Binder replacements against ribosomal protein uS17

A surface that mixes greasy side chains with arginines poses two problems: a binder must cover the nonpolar atoms and also find partners for the charges. This site on small ribosomal subunit protein uS17, from the PVC group of bacteria, spreads that mixture over strands and loops.

Target sequence: MAQATETTTGRGPLVGTMTGVVTSDKRDKTRTVEVNYSVKHEKYGKYLRRSTRYQVHDEKNEAKLGDTVQIARCRPLSKTKTFRLVKVVETKTL

Starting binder, a helical miniprotein of 89 residues: SIPDELPRLMKRVMELNFDVGMLFEELFEKASKKELKEIERLAREYARRFSKLMNEFKKADSFEKARRKAIEIIRFLEKTIRKLEKLLQ

A model of the two together, with the target as the first chain:
């Protein structure tokens, strides 16, 4: 599977992105993406499971529920939508 | 509590990383052709240093070492943001 990985401007390398999993694709051009920042540390003994959900703009409705996606912060598109889809990294296996 | 501190620090790291990414995109958008090469160099250096620090965090063998590394990463990110904001002025 080939994916385009360009900055918004196409003028330099894309940095400062994260990956997450699509947890909702119910809305047109909008996906909810859960990004995990939990730390698994053996000395600590337990997984410190934390995540944040982001509203991510997906102009082409490309990402589907369960997909792993790369997202980036962008200028606010609405009150709650300040992220955009960069690419689908991995589609859900059926 | 101590169990909550490390996830809180890592959430901060993640959010600052997003901010750096947005600042680089703004720099690339506004850069003259002459400036592009230097901004690209800064972005590549950022990516290398951030990746190295995150790897060191993942390899920490105690909660306290992980905590200190997370704080180090946050300071690196804040310094990077200040530098990029100055370039945008």

All structures and binding effects here come from computation, not measurement. Each round makes replacements in the parent sequence, the best binder so far, and is judged against it. The parent changes only where stated.

Round 1 combines P7Y and F18E, both in helix 1, and the variant is predicted to lose much affinity. In the parent, P7 rests against target R50, and F18 lies among target T17, M18, Y54, I71, R73 and F83. A carboxylate may be costly in such nonpolar surroundings, but no reliable pose emerges to check this.

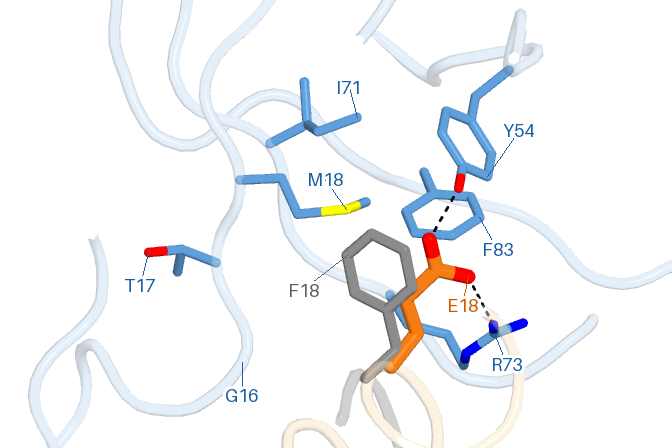
F18E beside target M18, Y54, I71 and F83, with the old side chain gray, the new one orange and the target blue. Only one of the repeated predictions is pictured each time, with dashes for its possible hydrogen bonds; the text follows the consensus of the predictions, so the two can differ.

For F18Y with F57L in round 2, the computed result is a large loss. The ring at 18 acquires a hydroxyl, while helix 2 gives up the ring that touches target V39. The binder cannot be placed with confidence, so the cause stays open.

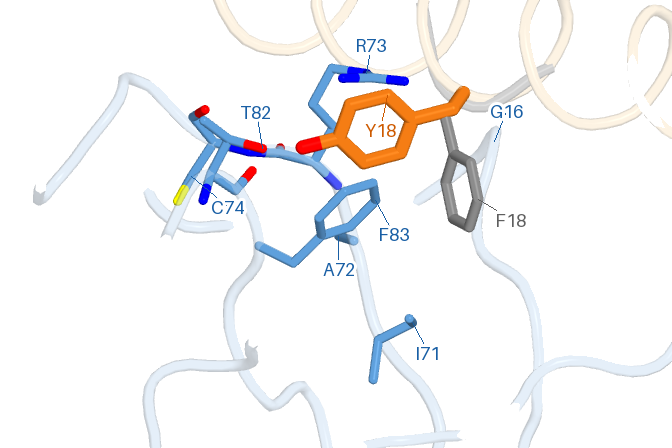
F18Y laid onto the parent's pose, near target I71, A72, R73 and F83.

The short version for round 3, N17T with F18V: much worse predicted binding. The parent's N17 lies against target G16 and hydrogen-bonds to the backbone of target T17. Threonine may be too short to do the same, though the pose is too uncertain to tell.

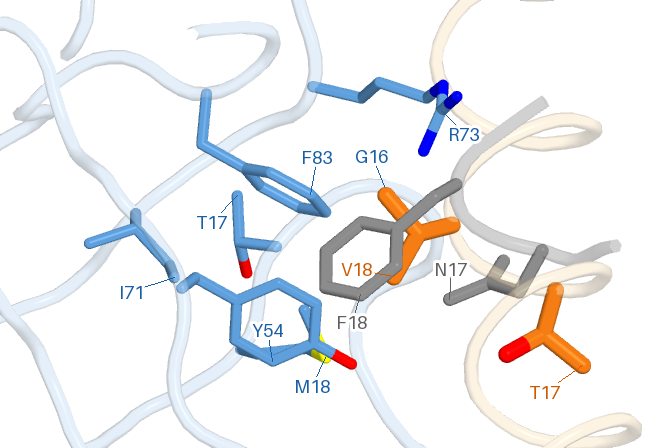
F18V and N17T with target G16, T17, M18 and F83.

The E25V and Y46I variant of round 4 suffers a large drop in predicted affinity. Valine cannot reproduce E25's hydrogen bond to target T8 or its salt bridge to target R84, and I46 in helix 2 only grazes target V15. The binder shifts, and its F28 lets go of target R11 and G12.

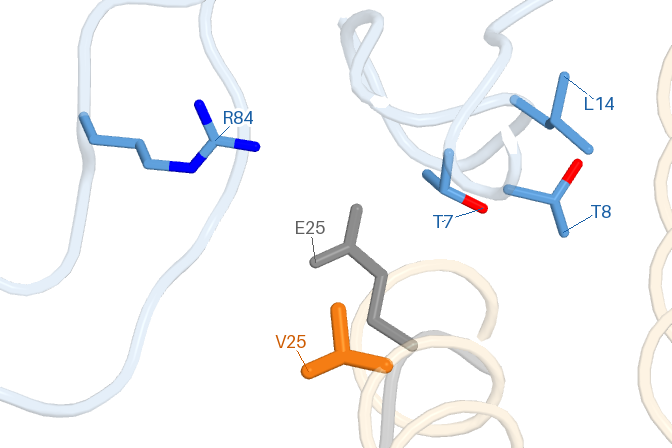
E25V with target T7, T8, L14 and R84.

Round 5 examines N17Y with F18V, and modelled binding falls far below the parent's. A bulky ring replaces the small amide that bonds to the target backbone. Crowding is plausible, but there is no trustworthy pose to show it.

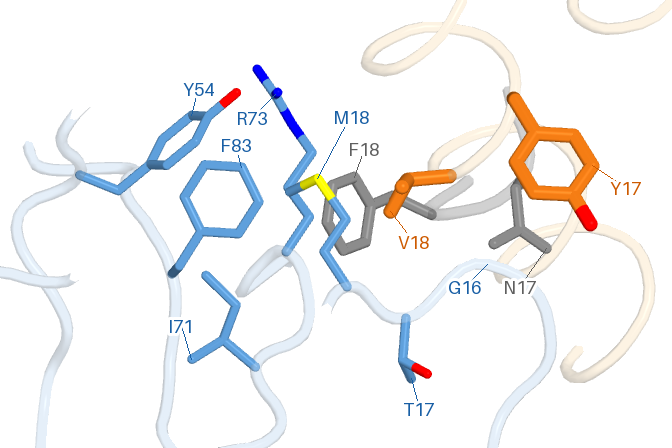
F18V and N17Y with target G16, T17, M18 and Y54.

For K11W with F63K in round 6, binding is predicted to be much weaker. W11 leans on target Y37 as the lysine does, while K63 in helix 3 loses the ring's faint touch on target H41. The binder moves, and its E25, F28 and E29 lose contacts with target T8, R11 and T9, respectively.

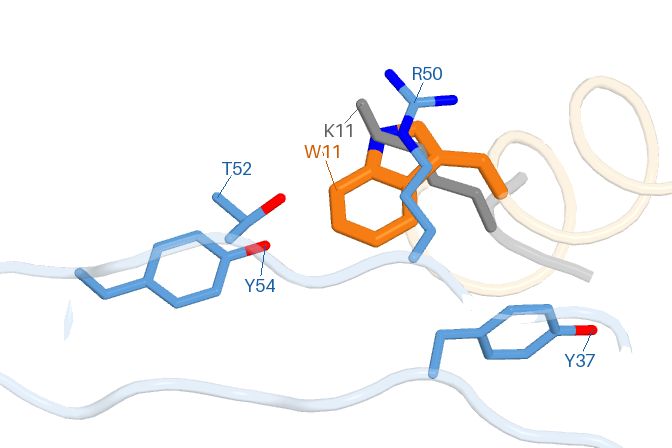
K11W with target Y37, R50, T52 and Y54.

With M10I and E25D, the round 7 variant roughly keeps its predicted affinity. I10 still meets target Y37, but the shorter D25 loses the bonds to target T8 and R84. New contacts may compensate, including a salt bridge from binder E15 to target R73.

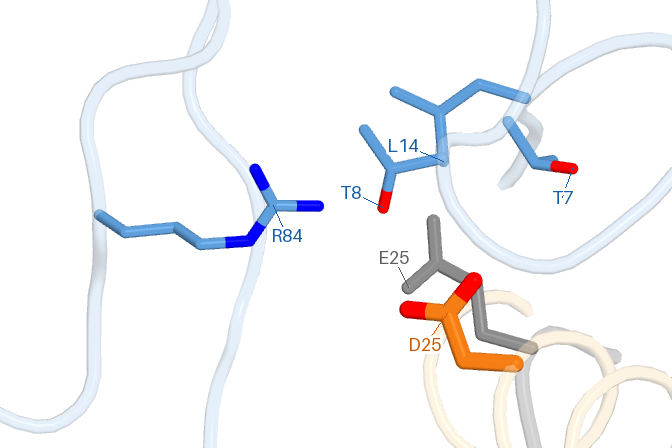
E25D with target T7, T8, L14 and R84.

Round 8 tests F28Y with F63L, and the computed result is a gain. Y28, in helix 1, keeps the old contacts with target R11, G12 and P13, reaches target T7, and hydrogen-bonds to the backbone of target P13, a natural use for its hydroxyl. L63 settles against target H41 more fully than the ring does. Either could be responsible, and both enter the parent sequence.

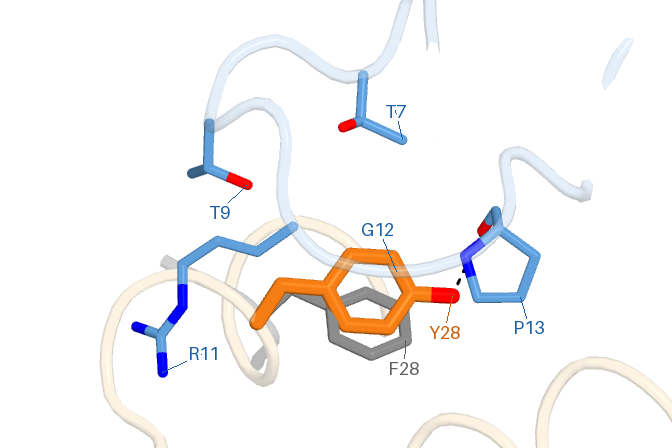
F28Y with target T7, R11, G12 and P13.

In brief, round 9's F18Y with S62T is expected to bind far worse. Loop residue S62 only brushes target H41, whereas F18 is closely surrounded. The variant has no dependable pose, but a second loss with tyrosine suggests that its hydroxyl fits poorly at 18.

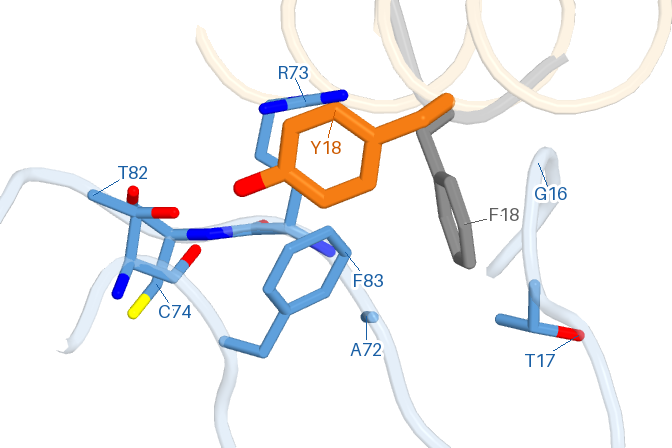
F18Y laid onto the parent's pose, near target A72, R73, C74 and F83.

The M22Q and Y46L variant of round 10 is predicted to lose affinity heavily. Methionine in helix 1 lies along target R73 and C74, which the more polar glutamine hardly reaches. L46 leaves target V15, and binder E25 loses its salt bridge to target R84. Poorer nonpolar packing at either position could explain the drop.

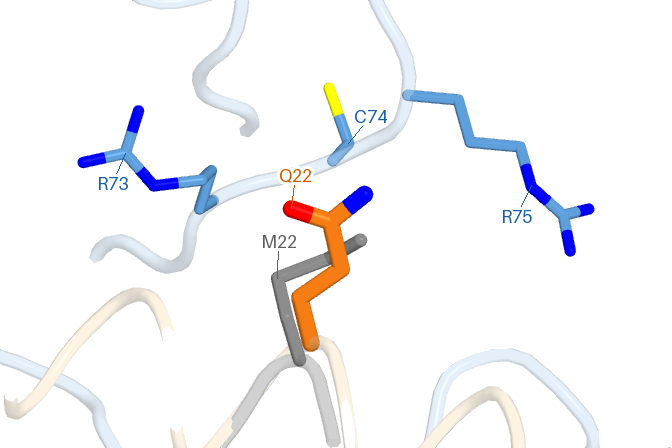
M22Q with target R73, C74 and R75.

For K11I with L36W in round 11, the modelled outcome is a loss. I11 gives up target Y37 and only skims target T52. W36, in helix 2, keeps target R11 and adds target G10, but binder E25 parts from target T7 and T8. The larger ring may disturb this stretch of loop.

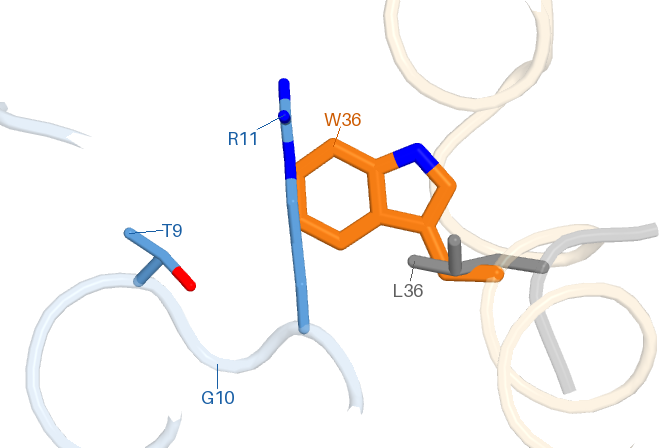
L36W with target T9, G10 and R11.

The short version for round 12, F18L with Y28L: a steep fall in predicted affinity. L18 retains target T17, M18, A72 and F83 but misses Y54, I71 and R73. L28 touches only target L14, giving up the tyrosine's packing and hydrogen bonds along the loop, which may be a substantial part of the cost.

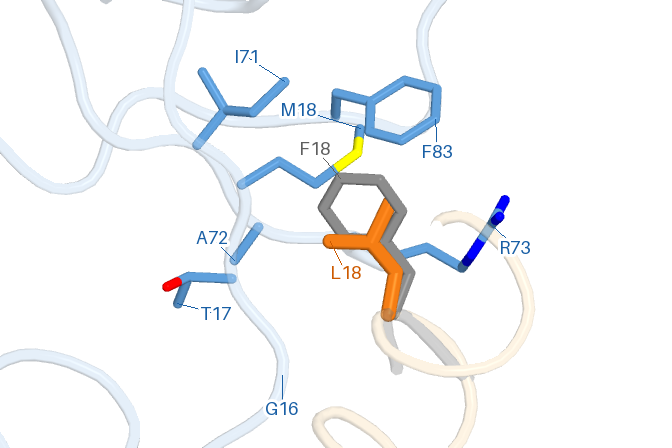
F18L with target T17, M18, A72 and F83.

Round 13's F18V and E25Q variant holds about the same predicted affinity. V18 still meets target T17, M18, R73 and F83, while Q25 drops the bonds to target T8 and R84. The contacts do not explain this tolerance. Still, it shows that a ring at 18 is not always required, and casts suspicion on the N17 replacements in rounds 3 and 5.

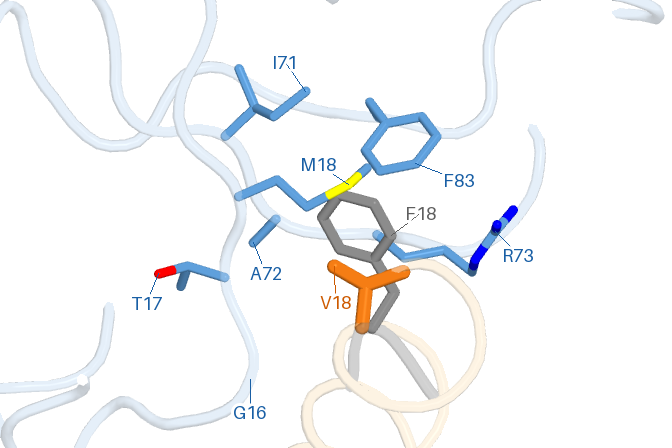
F18V with target T17, M18, R73 and F83.

Round 14 examines K11R with E25A, and computed binding falls well short of the parent's. Arginine preserves the charge beside target Y37, but alanine removes the group that bonds to target T8 and R84. No pose is reliable. Across the rounds, polar residues at 25 appear better tolerated than nonpolar ones, though each comes with another replacement.

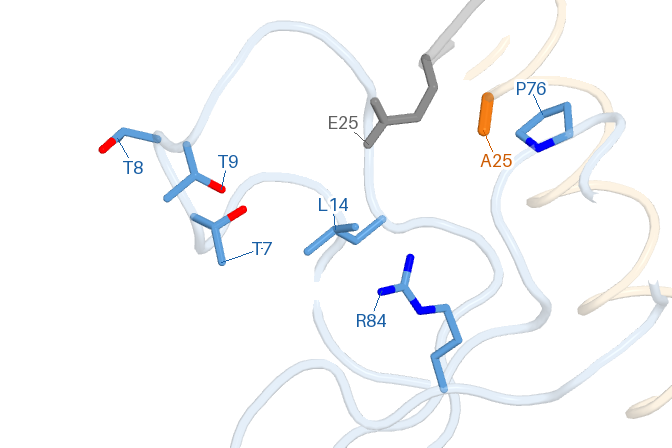
E25A with target T7, T8 and R84.

For round 15, D19E with E29D, the forecast is little change. Both helix 1 positions stay acidic, yet E19 loses the salt bridge to target R73, and D29 trades the one to target R75 for contact with target T9. These bridges seem to contribute little, perhaps because water competes for the charges.

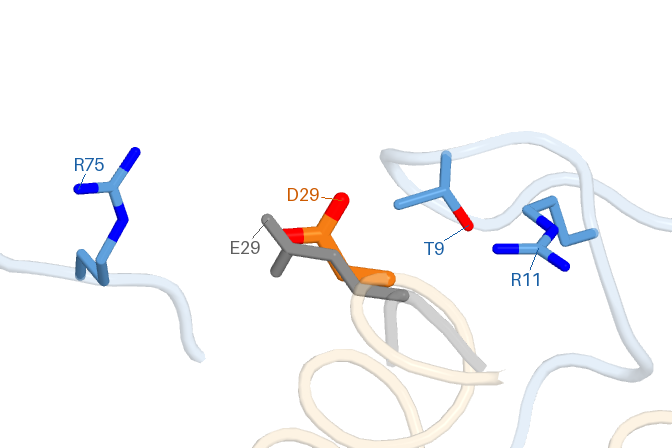
E29D with target T9, R11 and R75.

The P7A and M14F variant of round 16 gains predicted affinity. A7 leaves target R50 and forms a backbone hydrogen bond with target Y37; unlike proline, alanine has an amide hydrogen to offer. F14 keeps target M18 and V35, a suitably nonpolar seat for a ring, but drops target Y37 and Y54. Binder L6 and F57 now reach target Y37 as K11 leaves it, and binder E15 pairs with target R73. The credit cannot be divided, and both replacements enter the parent sequence.

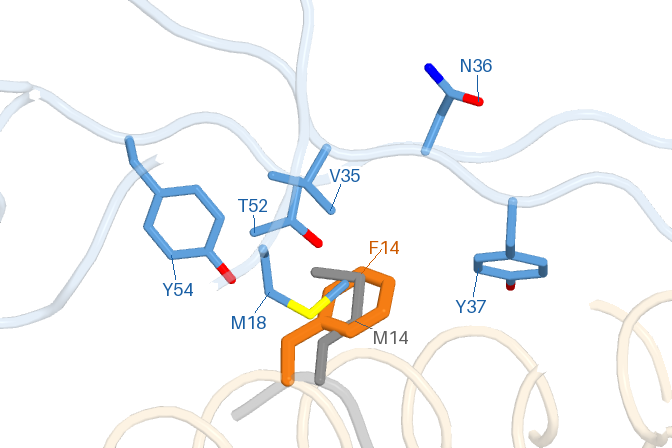
M14F with target M18, V35, Y37 and Y54.

For N17D with F18Q in round 17, the modelled result is a large loss. Aspartate lacks asparagine's side-chain hydrogen-bond donor, and glutamine brings a polar amide to a largely greasy patch. Either could hurt, but the binder's placement is too doubtful to say.

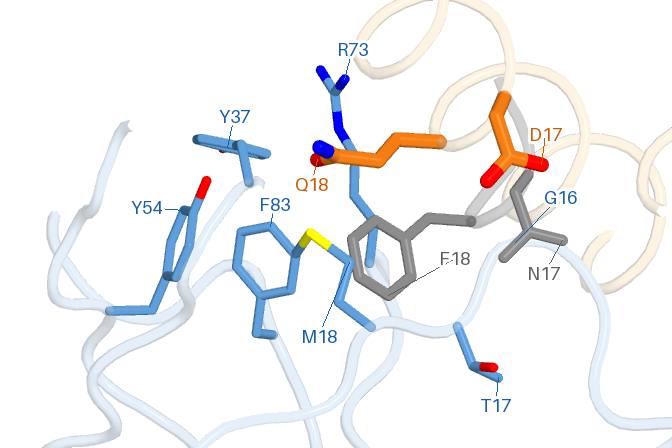
F18Q and N17D with target G16, T17, M18 and F83.

The best design is the round 16 variant, carrying P7A, M14F, F28Y and F63L. It has a confidently modelled interface and is predicted to bind far better than the starting binder.

Final sequence: SIPDELARLMKRVFELNFDVGMLFEELYEKASKKELKEIERLAREYARRFSKLMNEFKKADSLEKARRKAIEIIRFLEKTIRKLEKLLQ

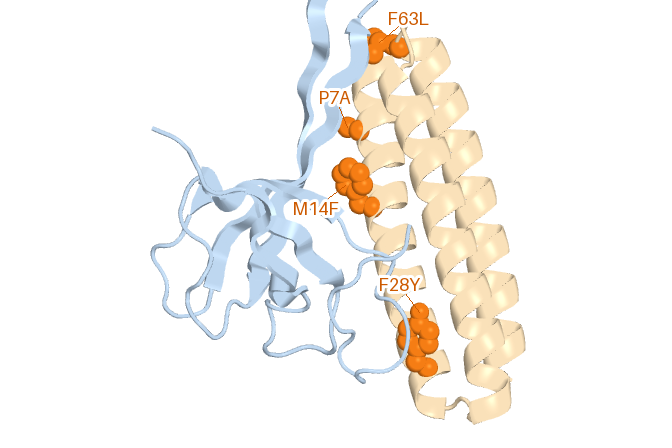
The final complex, with the target pale blue, the binder pale orange and the side chains that differ from the start as orange spheres.

Because the replacements come in pairs, what this target wants is inferred. The predictions favor a nonpolar core on helix 1: phenylalanine at 14 against target M18 and V35, and phenylalanine at 18 among target M18, I71 and F83, with valine tolerated there in one pairing. Beside this core, they favor asparagine at 17 for the target backbone and alanine at 7 near target Y37.

Along the target's N-terminal loop, they favor tyrosine at binder position 28 and a polar residue at 25, where glutamate reaches target T8 and R84. The binder's M22, Y46 and L63 supply further packing, while its salt bridges from 19 and 29 look dispensable. The predictions argue against polar groups at 18, nonpolar residues at 25, smaller side chains at 28 or 46, and replacing the binder's N17 or K11.